Mutating a minibinder against the ATP-cone domain of NrdR

The target is the ATP-cone domain of the transcriptional repressor NrdR from Syntrophotalea carbinolica.

Target sequence: PLIIKKDARRQPFDRKKVIGGIQRACEKRPVSIATIEKIVDTLERQLQESGEREIESKIIGQAVMDALHDLDQVAYVRFASVYRQFKDINE

Starting binder sequence: STIPEQAAEYVVKVINSKDRKKVLRDLRKASKEIHNLVVQVLNDAIEDAGSLDNTEKLRELYFGF

Predicted starting complex, target first:
Amino acid sequence: PLIIKKDARRQPFDRKKVIGGIQRACEKRPVSIATIEKIVDTLERQLQESGEREIESKIIGQAVMDALHDLDQVAYVRFASVYRQFKDINE
Amino acid sequence: STIPEQAAEYVVKVINSKDRKKVLRDLRKASKEIHNLVVQVLNDAIEDAGSLDNTEKLRELYFGF
């Protein structure tokens, strides 16, 4: 599906970009790349199964935060604080 | 709000405060647990970005989508 950025641009879902963001939040944390890839696989599958042609980027950000909340508190706080501080992942 | 959610809010509050030490002192009095999580995140951010004022570097470190 296409991802609608906060500035209204449309881009295809970029799996590598999402993995990179999670990896940075998980730096120095006991979270494997395999775990991160599984999170993104699950997200991508959910987006495909939703049937939506266009999905707001905030939905992706929230899904990542939900996954990190259950996975690693420090990684969650890093990701969520940066997301809130900058208010949009494409700034 | 859960502890990590509150901590994330406080990280933003500290970064944007004119008196960061005061915010952290008040937080420690209210909740040592949230305070310790906030401090860990802020220390890592300073190590990675050099300064909490380096917003461009902070954005690069955590956003890729």
């Amino acid at each position: 599906p296409l991802i609608i950025k906060k500035d209204a641009r449309r881009q295809p879902f970029d799996r590598k970009k999402v993995i990179g963001g999670i990896q940075r939040a998980c730096e120095k944390r006991p979270v494997s790349i395999a775990t991160i890839e599984k999170i993104v696989d699950t997200l991508e599958r959910q987006l495909q199964e939703s049937g939506e042609r266009e999905i707001e980027s905030k939905i992706i950000g929230q899904a990542v935060m939900d996954a990190l909340h259950d996975l690693d508190q420090v990684a969650y706080v890093r990701f969520a604080s940066v997301y809130r501080q900058f208010k949009d992942i494409n700034e | 709000s859960t502890i990590p959610e509150q901590a994330a809010e406080y990280v933003v509050k500290v970064i944007n405060s004119k008196d960061r030490k005061k915010v952290l002192r008040d937080l420690r009095k209210a909740s040592k647990e949230i305070h310790n999580l906030v401090v860990q995140v802020l220390n890592d951010a300073i190590e990675d970005a050099g300064s909490l004022d380096n917003t461009e570097k902070l954005r690069e470190l955590y956003f890729g989508f």

Every structure and outcome here is a computed prediction rather than a measurement.

Design 1. Problem: Can you say whether Glu5Gln+Ala45Phe raises predicted binding? Solution: It does, and this becomes the running best. In the binder's first helix, Gln5 rests against target Tyr76 as glutamate did. In helix 3, Ala45 had no lasting contact, whereas Phe45 reaches target Arg78 and Val82. The ring plausibly adds nonpolar packing, although the pair shares the credit.

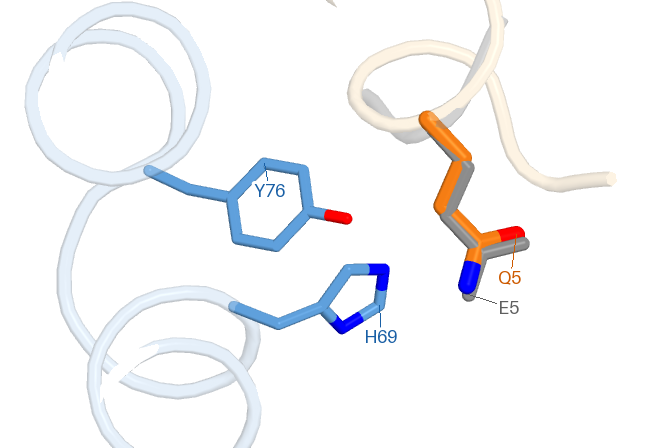
Glu5Gln beside target His69 and Tyr76, with the old side chain gray, the new one orange and target residues blue. In every panel, a dashed line is a polar contact in that particular model; some don't hold up in repeat predictions, and the text doesn't count them.

Design 2. Problem: Should Thr2Ser+Asp48Glu+Arg59Lys+Gly64Asp go forward? Solution: Yes; predicted binding rises slightly, and all four join the running best. Ser2 keeps the hydrogen bond to target His69, and Lys59 still meets target Phe86. Glu48 gives up a salt bridge to target Arg24 and stays near the like-charged target Glu27, while loop position 64 only grazes the target before and after. These contacts do not explain the gain.

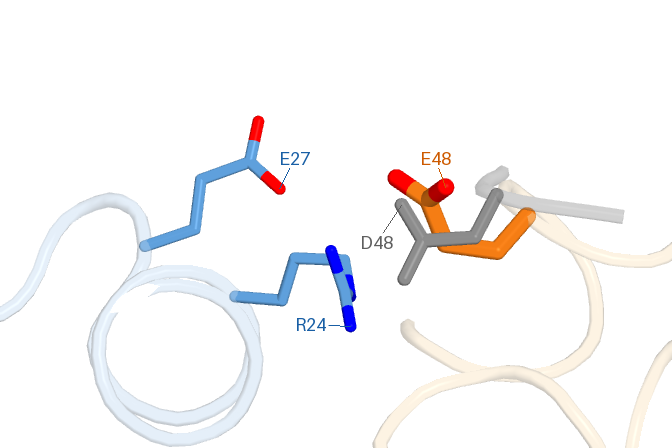
Asp48Glu with target Arg24 and Glu27.

Design 3. Problem: Would Ser2Tyr+Pro4Val make the binder better? Solution: Probably not; it is predicted to be far worse and is dropped. Tyr2 loses serine's hydrogen bond to target His69. Val4 keeps proline's contacts with target Gln73 and Tyr76 and adds Val77, but binder Gln5 leaves Tyr76. A small polar residue may suit the approach to helix 1, though neither mutation is tested alone.

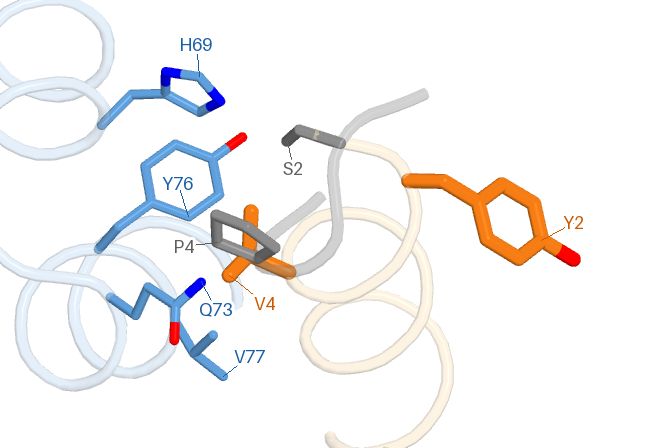
Ser2Tyr+Pro4Val with target His69, Gln73, Tyr76 and Val77.

Design 4. Problem: Does Phe63Val leave binding unchanged? Solution: No, predicted binding goes up slightly, and the mutation enters the running best. In the binder's tail, Phe63 lay against target Phe79, Val82 and Tyr83; Val63 touches target Lys17 instead. Binder Glu48 also ceases to sit close to target Glu27. Perhaps the smaller side chain lets the tail settle more comfortably.

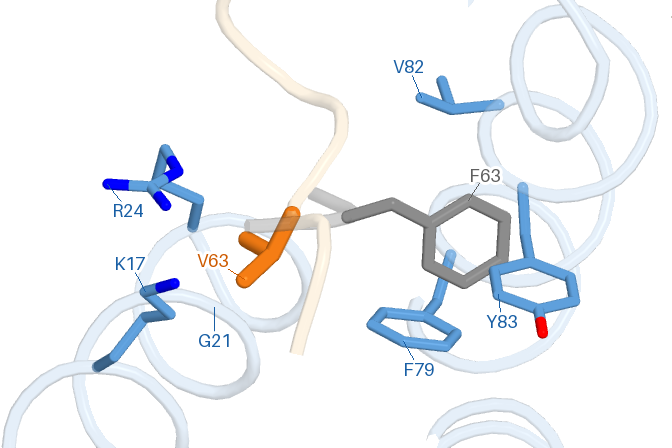
Phe63Val with target Lys17, Phe79, Val82 and Tyr83.

Design 5. Problem: What verdict would you give Lys59Tyr? Solution: Neutral; predicted binding is flat, so lysine stays. Either side chain at this helix 4 position leans on target Phe86, while binder Leu58 switches from Phe86 to target Val82. An aromatic ring apparently offers no net advantage over lysine's hydrocarbon stem.

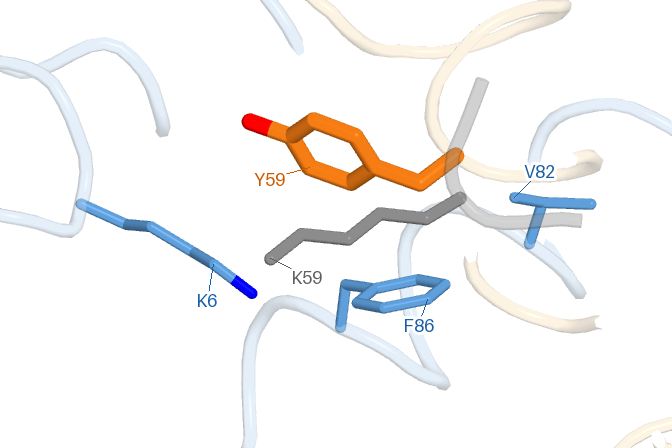
Lys59Tyr with target Lys6, Val82 and Phe86, the old binder overlaid on the new pose.

Design 6. Problem: Does Phe45Asp raise binding? Solution: It doesn't; it lowers predicted binding sharply, and phenylalanine stays. The ring covered target Arg78 and Val82, whereas aspartate only brushes Arg78. Salt bridges from binder Glu47 and Glu48 to target Lys28 and Arg78, respectively, also vanish. Despite the nearby positive charge, this spot seems to need nonpolar bulk.

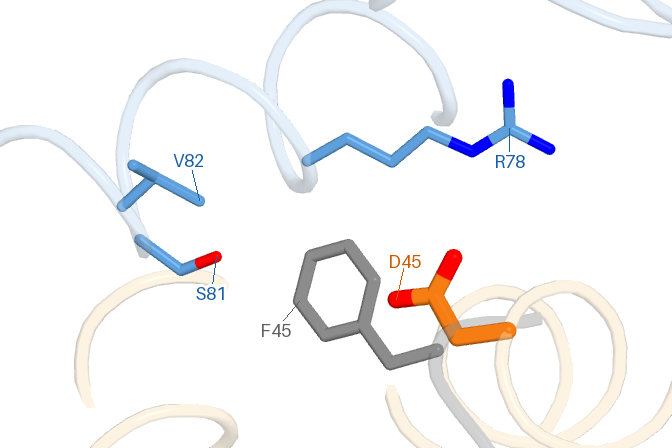
Phe45Asp with target Arg78, Ser81 and Val82.

Design 7. Problem: Should Thr55Pro+Lys59Tyr be carried forward? Solution: No; it seems to weaken predicted binding slightly. Both positions still touch target Phe86, and Tyr59 adds target Lys6, but binder Glu47 and Glu48 lose their salt bridges. Since Lys59Tyr alone is neutral, proline may be unsettling helix 4, by itself or together with the tyrosine.

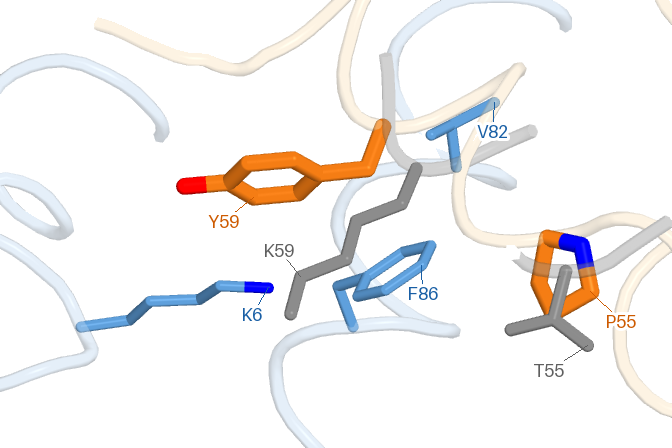
Thr55Pro+Lys59Tyr with target Lys6, Val82 and Phe86, the old binder overlaid on the new pose.

Design 8. Problem: Would Gln40Met+Lys59Trp improve the binder? Solution: Probably not; the prediction is worse, and the running best stands. Met40 in helix 3 meets target Val74 as glutamine did, and Trp59 adds target Lys6 to its Phe86 contact. However, binder Glu48, Leu58 and Leu61 lose their respective holds on target Arg78, Phe86 and Val82. Making room for tryptophan may disturb its neighbours, but methionine could also contribute.

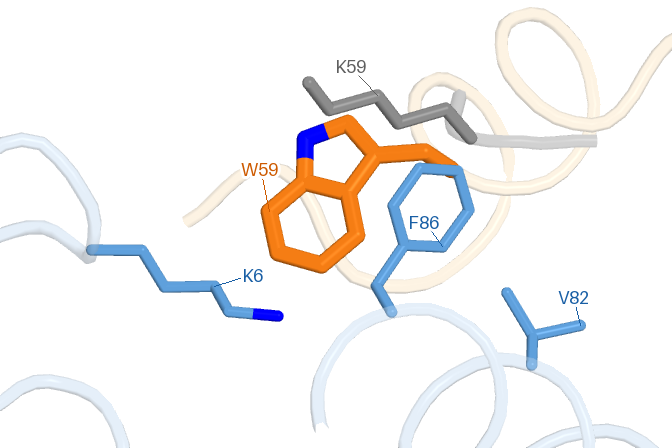
Lys59Trp with target Lys6, Val82 and Phe86, the old binder overlaid on the new pose.

Design 9. Problem: Does Ala8Gln+Val11Asp+Leu61Lys+Phe65Ala leave binding unchanged? Solution: No, predicted binding falls steeply, and the set is discarded. Previously, Ala8 and Val11 sat around target Ser81, Leu61 touched target Val82, and Phe65 nestled among target Val18, Ile60, Gly61, Val64 and Phe79. The mutant cannot be placed reliably, so its contacts are unknown. Losing so much close nonpolar packing is a likely cause, with no single mutation isolated.

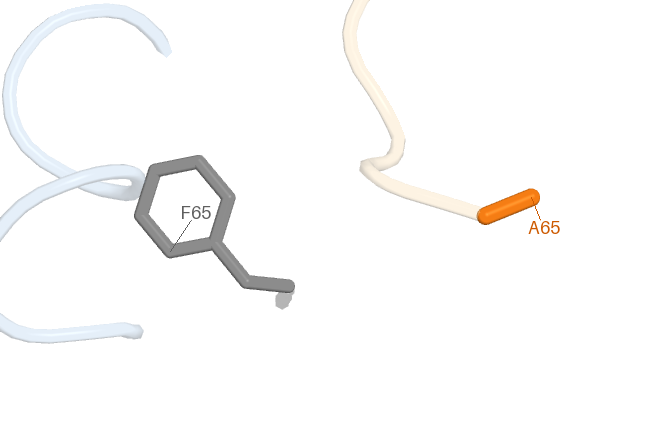
Phe65Ala, the old binder overlaid on the new pose, with no target residue near enough to draw.

Design 10. Problem: How would you judge Glu47Lys? Solution: Neutral; computed binding holds level, and glutamate stays. Glu47 in helix 3 formed a salt bridge with target Lys28, while lysine finds no stable partner. That bridge appears dispensable, though a new contact between binder Lys59 and target Glu91 may compensate.

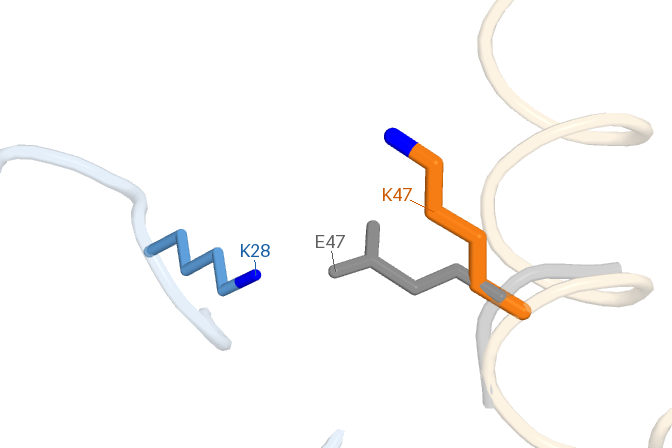
Glu47Lys with target Lys28.

Design 11. Problem: Can you say whether Ile3Leu+Gln5Glu+Ile15Tyr+Phe65Glu raises binding? Solution: It doesn't; predicted binding is far lower, and none is kept. In helix 1, Leu3 still skims target Gln73, Glu5 retains target Tyr76, and position 15 goes from grazing target Gln85 to resting on Phe86. Glu65 keeps the backbone hydrogen bond to target Lys5 but abandons phenylalanine's hydrophobic patch, and the binder shifts. A carboxylate probably suits that patch poorly, though the other mutations may matter too.

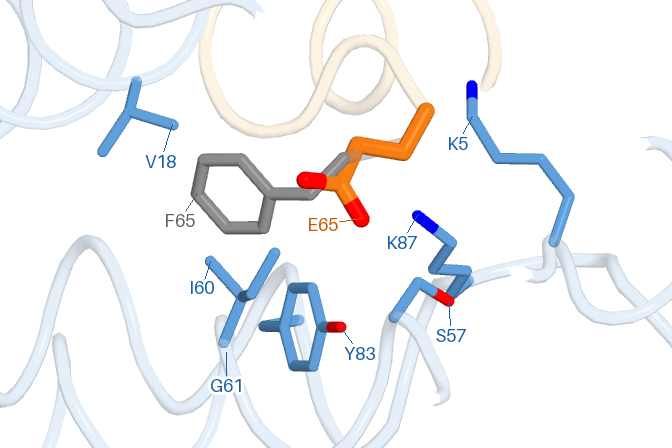
Phe65Glu with target Lys5, Val18, Ile60 and Gly61.

Design 12. Problem: Should Pro4Ala+Arg25Lys+Leu37Ile+Glu47Lys go forward? Solution: It is optional, since predicted binding seems unaffected, and the running best stays as it is. Ala4 keeps target Tyr76 but loses His69 and Gln73, and position 25 remains without a steady partner. Ile37 trades target Val74 for Gln73 while keeping Val77. Lys47 replaces the bridge to target Lys28 with a like-charge pairing. New contacts from binder Lys59 to target Asn90 and Glu91 may offset these losses.

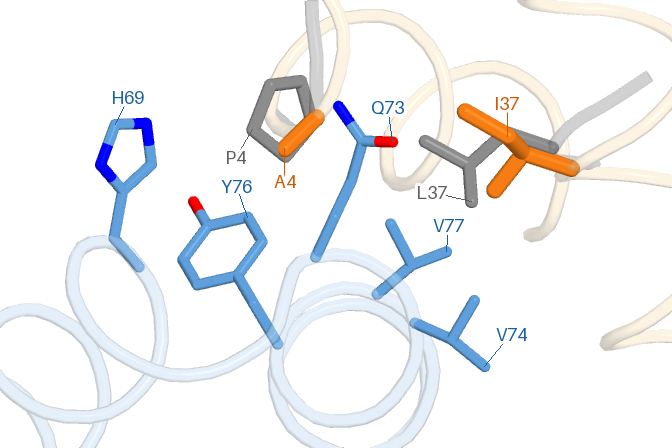
Pro4Ala+Leu37Ile with target His69, Gln73, Val74, Tyr76 and Val77.

Design 13. Problem: Would Ile15Ser+Phe65Pro make the binder better? Solution: Probably not; modelled binding looks worse, so both are left out. Position 15 hardly reaches target Gln85 either way. Pro65 preserves the backbone hydrogen bond to target Lys5 but loses all of the ring's packing. This again suggests that the backbone bond cannot stand in for the phenylalanine side chain, although Ser15 may share the blame.

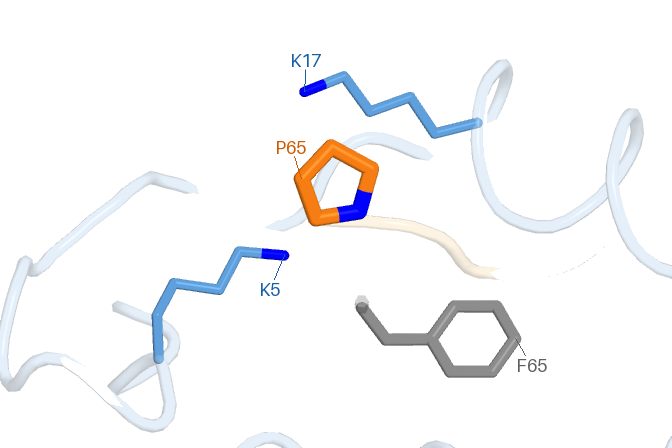
Phe65Pro with target Lys5 and Lys17, the old binder overlaid on the new pose.

Design 14. Problem: Does Gln5Glu+Val12Ile leave binding unchanged? Solution: Yes, the prediction is about the same, and neither is adopted. Position 5 stays on target Tyr76. Ile12 keeps target Ser81 and extends to Arg84, while binder Ala8 and Tyr62 lose target Ala80 and Val82, respectively. Gains and losses may cancel, and the tolerated return to Glu5 hints that Phe45 drives the gain in design 1.

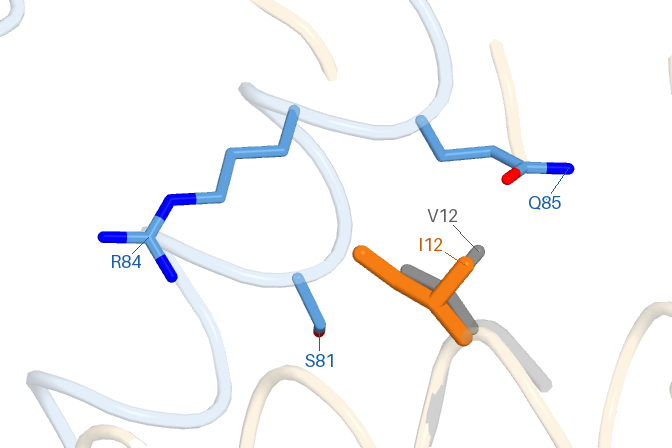
Val12Ile with target Ser81, Arg84 and Gln85.

The overall best is design 4, carrying Thr2Ser+Glu5Gln+Ala45Phe+Asp48Glu+Arg59Lys+Phe63Val+Gly64Asp. It is predicted to bind far better than the start, with a confidently modelled interface.

Final binder sequence: SSIPQQAAEYVVKVINSKDRKKVLRDLRKASKEIHNLVVQVLNDFIEEAGSLDNTEKLKELYVDF

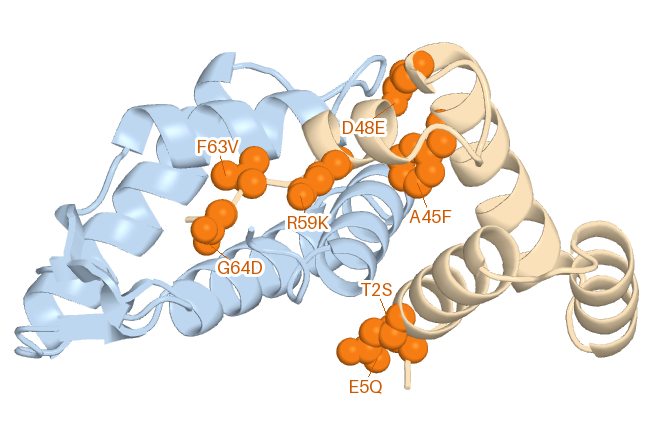
The final complex, with the target pale blue, the binder pale orange and side chains that differ from the start as orange spheres.

What, then, does this target want? The predictions favor two aromatic anchors on the binder: Phe45 against target Arg78 and Val82, and Phe65 in the patch around target Val18, Ile60 and Phe79. Only the first is tested alone. They also favor keeping compact nonpolar residues at binder positions 8 and 11, leucine at 61 and a small hydrogen-bonding residue at 2, all inferred from combined mutations. Valine slightly outdoes phenylalanine at 63, position 47 tolerates either charge, and aromatic rings at 59 bring no predicted gain. Above all, the predictions disfavor designs that replace either anchor with a charged or small side chain.